# Variants of a minibinder against a DUF982 protein

A phenylalanine on one of the target's helices sits in the middle of this site, with a second phenylalanine and several valines nearby and charged residues at the rim. The target is a DUF982 domain-containing protein from Phyllobacteriaceae, and the binder is a 74-residue minibinder. All structures and binding outcomes here are computed, not measured.

Target sequence: MDNLQFEVPVRVTVTADMPIDEIYGVEQALDFLGDWPKGRQGKLYQTAFNACFGASVGVVSTEEACRAFAAFCRASGVMARDMLRPKKRPVAKKPSLH

Starting binder sequence: PSEAERAREAAVTIASAQSFINFPVAMLREQGLSPPEARPKVRRAFIKELGKVPELTDAQRQDLIKFADRQLSQ

Modelled complex:
Amino acid sequence: MDNLQFEVPVRVTVTADMPIDEIYGVEQALDFLGDWPKGRQGKLYQTAFNACFGASVGVVSTEEACRAFAAFCRASGVMARDMLRPKKRPVAKKPSLH
Amino acid sequence: PSEAERAREAAVTIASAQSFINFPVAMLREQGLSPPEARPKVRRAFIKELGKVPELTDAQRQDLIKFADRQLSQ
Repeated sequence: MDNLQFEVPVRVTVTADMPIDEIYGVEQALDFLGDWPKGRQGKLYQTAFNACFGASVGVVSTEEACRAFAAFCRASGVMARDMLRPKKRPVAKKPSLH
Repeated sequence: PSEAERAREAAVTIASAQSFINFPVAMLREQGLSPPEARPKVRRAFIKELGKVPELTDAQRQDLIKFADRQLSQ
């Protein structure tokens, strides 16, 4: 059982014209947070980092880590628009099986 | 843009890293789990995260690791 994987990935983009990154779990969230600029590491950043770090070591639930990370992303303006508003089911093609 | 500003940024980064260790220690205590039994996992994860912070000097990284070892051994 993969207890570090988010139930629903957090989809992020730093700018609207960049490809959307999908954050599927605690390790990828920690990688994203690790690249975050120091001048913007405020309270929500610290809360998200604490929750994700705690989850990586088993003292916080993965669901709480996901919520804290998503809240940080939303407040930081990096959450992808389809995470902010439910939209019609996109055409979800399977990855290429070649 | 000054050495004082960079020193302030480094001090904030160090304080944040110290709090990252204090949080899981507090949660382990609240859950009744032993911090020493969690020490290898927490230490490894903490060192990994310190490696993502390029503005820390090697000396600062080592001081933070020693701080973490102190908190985890209590």

Each trial alters the baseline, meaning the best design so far, and is compared with it. Changes are always in the binder.

## Trial 1: P24V

P24V replaces a helix 1 proline resting on target F53. The predicted verdict is improved binding, and the change enters the baseline. Valine keeps that contact, while binder F20 gains F53 and binder F23 loses target V60. Removing proline probably steadies the helix.

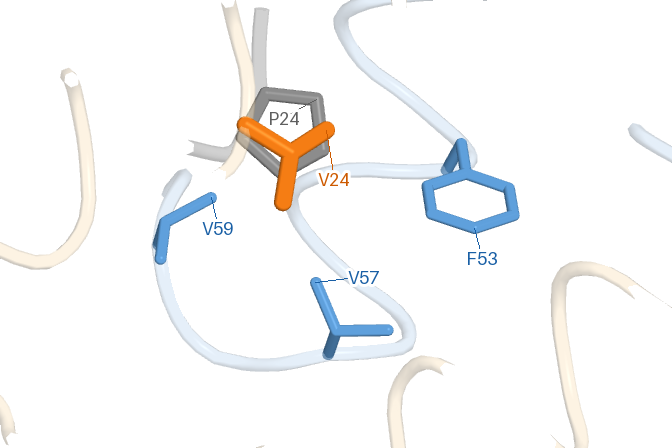
P24V beside target F53, V57 and V59, with the old side chain gray, the new one orange and target residues blue. The close-ups each come from a single predicted structure, whose polar contacts are dashed; the text goes by what most predictions agree on, which may be fewer bonds.

## Trial 2: K48G

K48G removes a helix 2 lysine that forms a salt bridge with target E27. Predicted affinity turns out lower, so K48 stays. Glycine makes no lasting contact, and binder K52 loses its hydrogen bond to the backbone of target L30. The missing charge pair and a more flexible helix may both contribute.

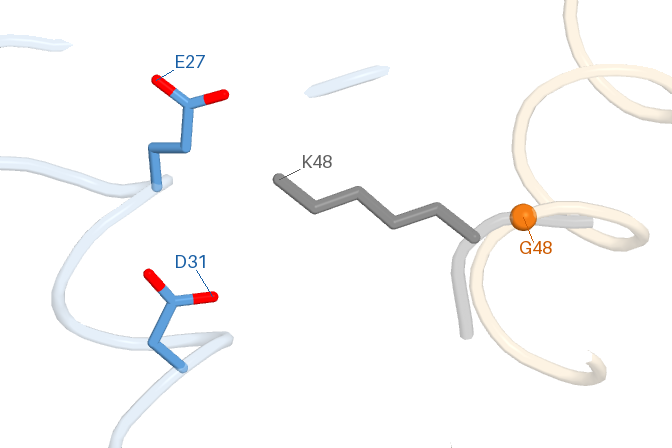
K48G with target E27 and D31.

## Trial 3: L28E

L28E swaps a helix 1 leucine lying against target V59 for an acid. By the model's reckoning, the variant binds about as well as the baseline, which is retained. Glutamate leaves V59 and the binder shifts, gaining contacts with target Q46, G54 and V60 while losing some with F49, F53 and V59. These may roughly cancel.

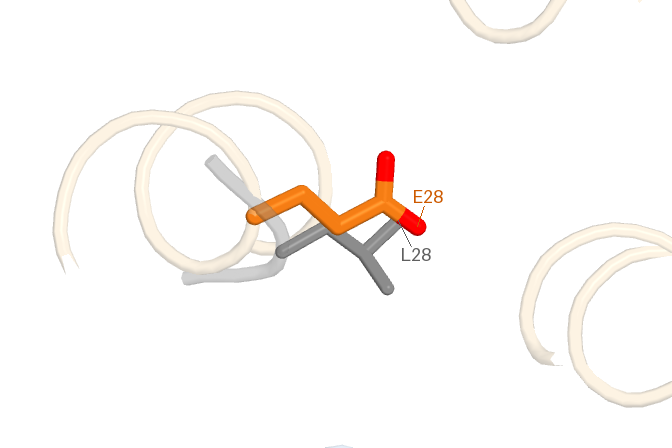
L28E, with the old binder superimposed on the new pose and no target residue near enough to draw.

## Trial 4: E49M

E49M replaces a helix 2 glutamate nestled against target L30, F49 and F53. The change is predicted to weaken binding greatly and is dropped. The model can no longer place the binder reliably, so contacts cannot explain why methionine fares so poorly beside these hydrophobic residues.

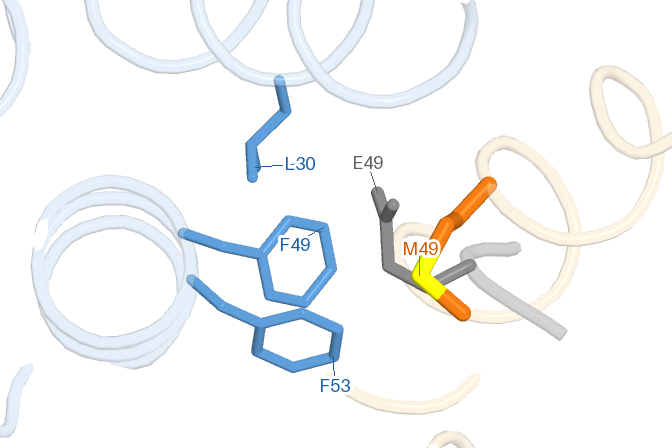
E49M with target L30, F49 and F53.

## Trial 5: S19N

S19N enlarges a helix 1 serine that has no stable target contact. It likely makes a looser binder, and the baseline stands. Asparagine finds no partner either, and binder K52 loses its hydrogen bond to the backbone of target L30. No local contact explains the decline.

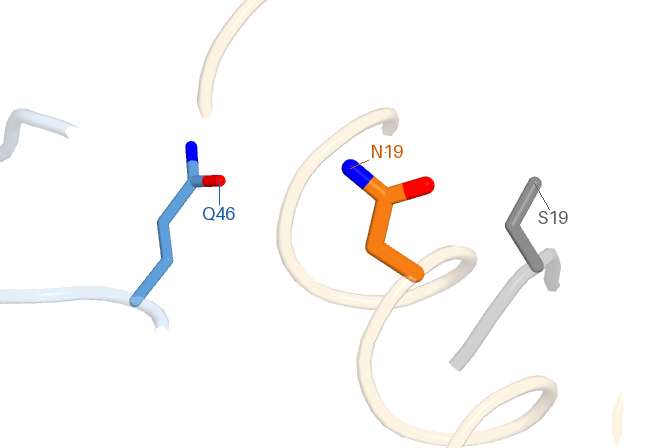
S19N with target Q46.

## Trial 6: S19N/F20A

S19N/F20A repeats that change and trims the neighboring binder F20, which touches target F49, N50 and F53. With both introduced, predicted affinity rises, and the pair joins the baseline.

Binder A20 keeps only F49, while N19 now lies against target Q46 and hydrogen-bonds to N50. Binder S16 also bonds to Q46, and binder E9 reaches target K38. Losing the ring may let helix 1 settle closer, though this trial alone cannot show whether asparagine is needed.

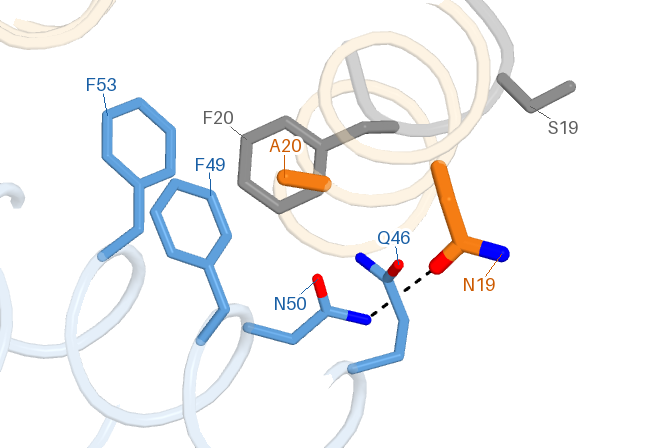
S19N/F20A with target Q46, F49, N50 and F53.

## Trial 7: V53R

V53R replaces a loop valine that makes no lasting contact with the target. The computed verdict is improved binding, and R53 is carried forward. Arginine only grazes target G34, Y45 and F49, and binder Q31 loses its packing against target V59. These contacts do not account for the gain.

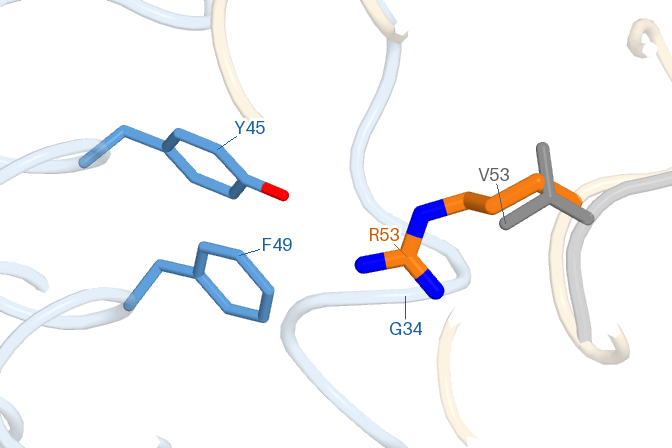
V53R with target G34, Y45 and F49.

## Trial 8: E9Q

E9Q neutralizes a helix 1 glutamate that leans on target K38. Modelled affinity turns out essentially unchanged, and E9 stays. Glutamine touches K38 too, and binder Q31 regains its packing with target V59. The charge at binder position 9 appears to matter little.

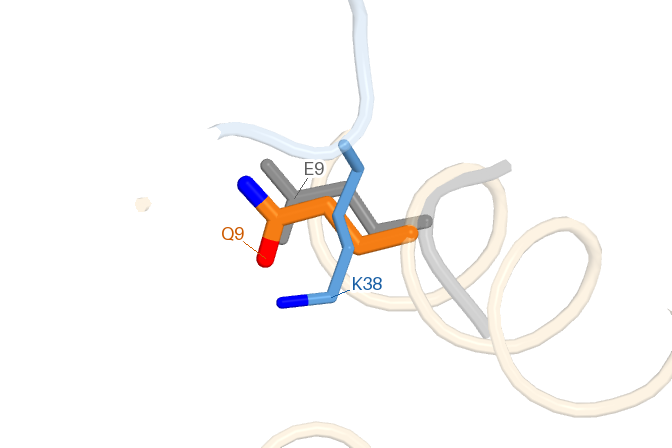
E9Q with target K38.

## Trial 9: R53L/E55D

R53L/E55D alters two binder loop residues: R53 brushes target G34, Y45 and F49, while E55 both lies against target K38 and forms a salt bridge with it. By the model's reckoning, the variant is a weaker binder, so neither change is kept.

Leucine only skims F49, and aspartate keeps the salt bridge without the packing. The lost arginine, the shorter acid or both could be responsible.

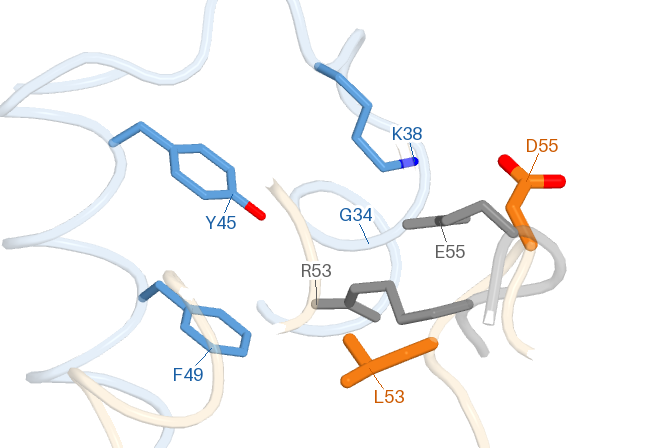
R53L/E55D with target G34, K38, Y45 and F49.

## Trial 10: T13W/L28V

T13W/L28V changes helix 1, where T13 just reaches target K38 and L28 rests on target V59. The pair is predicted to weaken binding and is set aside.

Tryptophan lies against target K38 and F49, while valine hardly reaches V59. Binder R53 gains a hydrogen bond to the backbone of target G34 and a salt bridge with D35, but binder E55 loses its bridge to K38. Tryptophan may disturb that lysine, though the two changes cannot be separated.

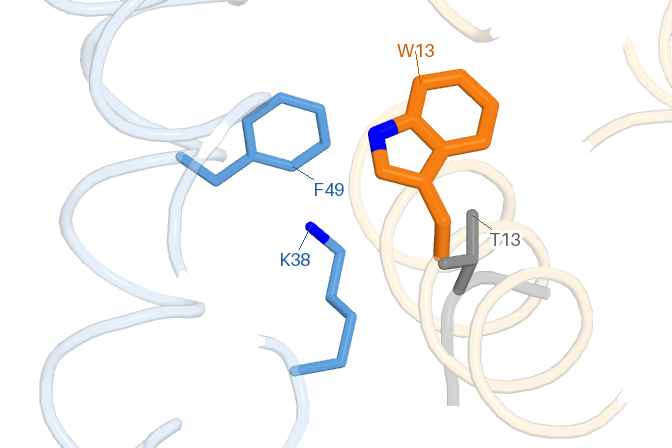
T13W with target K38 and F49.

## Trial 11: F46R

F46R replaces a helix 2 phenylalanine that presses on target F53. It likely makes a looser binder, so F46 remains. Arginine meets target S56 and V57 instead. Binder I21 and V42 also lose F53, while A20 and L50 gain it. A charge probably fits poorly in this hydrophobic cluster.

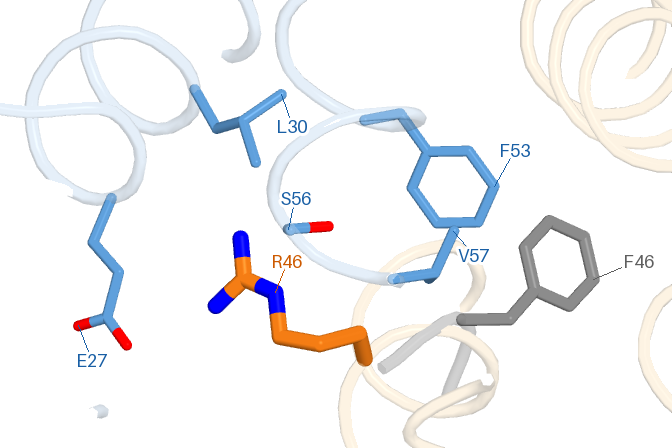
F46R with target E27, L30, F53, S56 and V57, the old binder superimposed on the new pose.

## Trial 12: E9D

E9D shortens the helix 1 acid beside target K38. With it introduced, computed affinity holds about steady, and the baseline stands. Aspartate still touches K38, suggesting that this contact tolerates a shorter side chain as well as a neutral one.

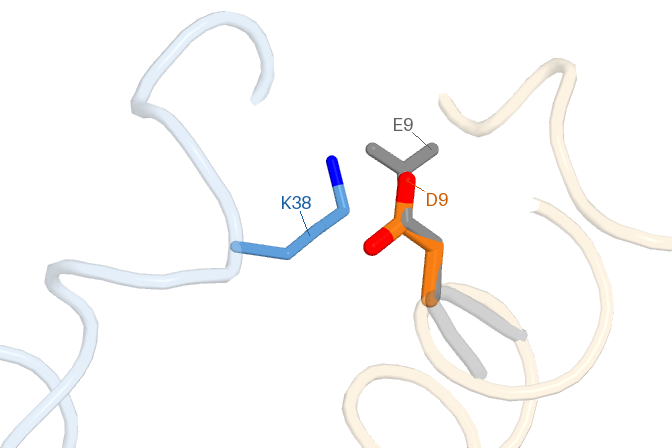
E9D with target K38.

## Trial 13: A20F

A20F restores the ring where the binder's alanine touches target F49. The predicted verdict is sharply reduced binding, and A20 stays.

Phenylalanine reaches target F49 and F53, but the backbone of binder S16 loses its hydrogen bond to target Q46. Binder I21 and V24 also part from target F53 and V59, respectively. This single change supports the idea that bulk here keeps the rest of helix 1 from seating.

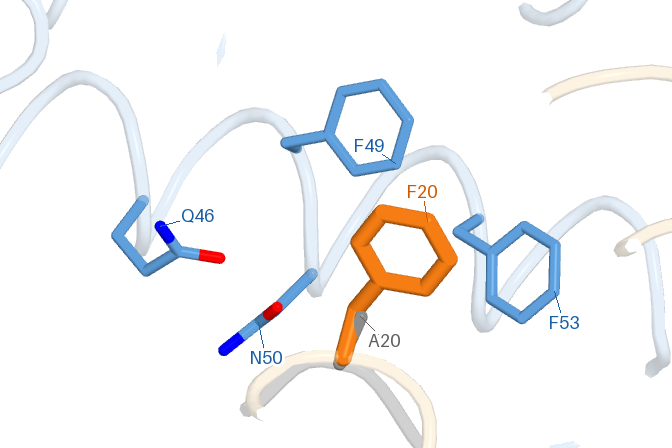
A20F with target Q46, F49, N50 and F53.

## Trial 14: A45R

A45R lengthens a helix 2 alanine that sits against target F53. Predicted affinity turns out about the same, so A45 is retained. Arginine keeps F53, reaches target S56 and V57, and forms a salt bridge with E27. The cost of ordering and desolvating a long charged side chain may offset these additions.

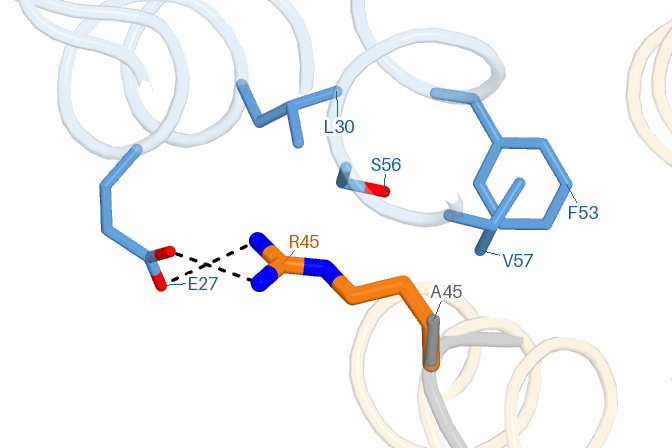
A45R with target E27, L30, F53, S56 and V57.

## Trial 15: N19S

N19S reverts the binder asparagine that touches target Q46 and hydrogen-bonds to N50. By the model's reckoning, the variant is about as good a binder as the baseline, which keeps N19. Serine holds the Q46 contact without the hydrogen bond. That bond seems dispensable, pointing to F20A as the main source of the gain in trial 6.

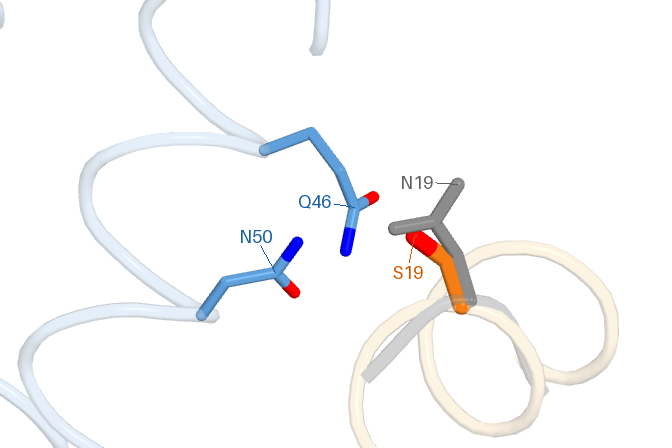
N19S with target Q46 and N50.

## Trial 16: E9Q/V24E

E9Q/V24E changes helix 1 at E9, next to target K38, and V24, which contacts target F53, V57 and V59. The pair is predicted to leave binding roughly unchanged and is not adopted.

Glutamine keeps K38. Glutamate keeps F53 and trades the valine contacts for a hydrogen bond to the backbone of target G54, while binder I21 and F23 lose target F53 and V60, respectively. This tolerance fits the idea that P24V helps mainly by removing proline.

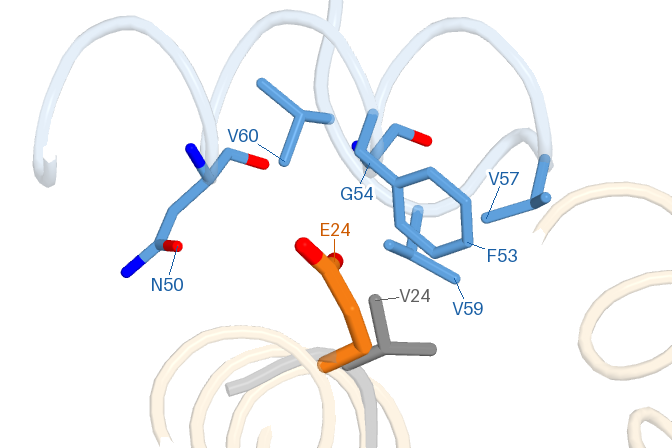
V24E with target N50, F53, G54, V57, V59 and V60.

## Final design: S19N/F20A/P24V/V53R

The best design is the baseline set in trial 7. It is predicted to bind far better than the start, with a confidently modelled interface.

Final binder sequence: PSEAERAREAAVTIASAQNAINFVVAMLREQGLSPPEARPKVRRAFIKELGKRPELTDAQRQDLIKFADRQLSQ

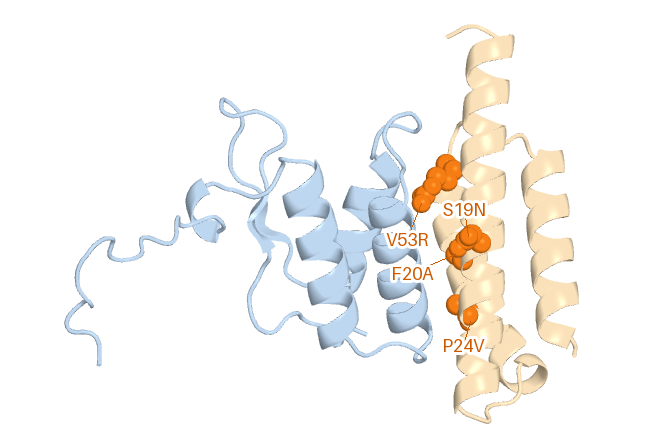
The final complex, with the target pale blue, the binder pale orange and side chains that differ from the start as orange spheres.

The predictions favor a largely hydrophobic surface over target F53, V57 and V59, supplied here by binder I21, V24, M27, L28, V42, A45 and F46. They prefer phenylalanine to arginine at binder position 46, a small side chain at 20, and no proline at 24. Binder E49 is best kept against target L30, F49 and F53, and arginine is favored at binder position 53, although contacts explain neither preference.

At the rim, binder K48, K52 and E55 provide opposite charges for target E27, D31 and K38, though only K48 is tested alone. Binder positions 9 and 45 tolerate the alternatives tried, 28 accepts glutamate, and 19 takes serine or asparagine once 20 is alanine. The predictions argue most strongly against phenylalanine at 20 and methionine at 49, and also against K48G, F46R and the pairs R53L/E55D and T13W/L28V.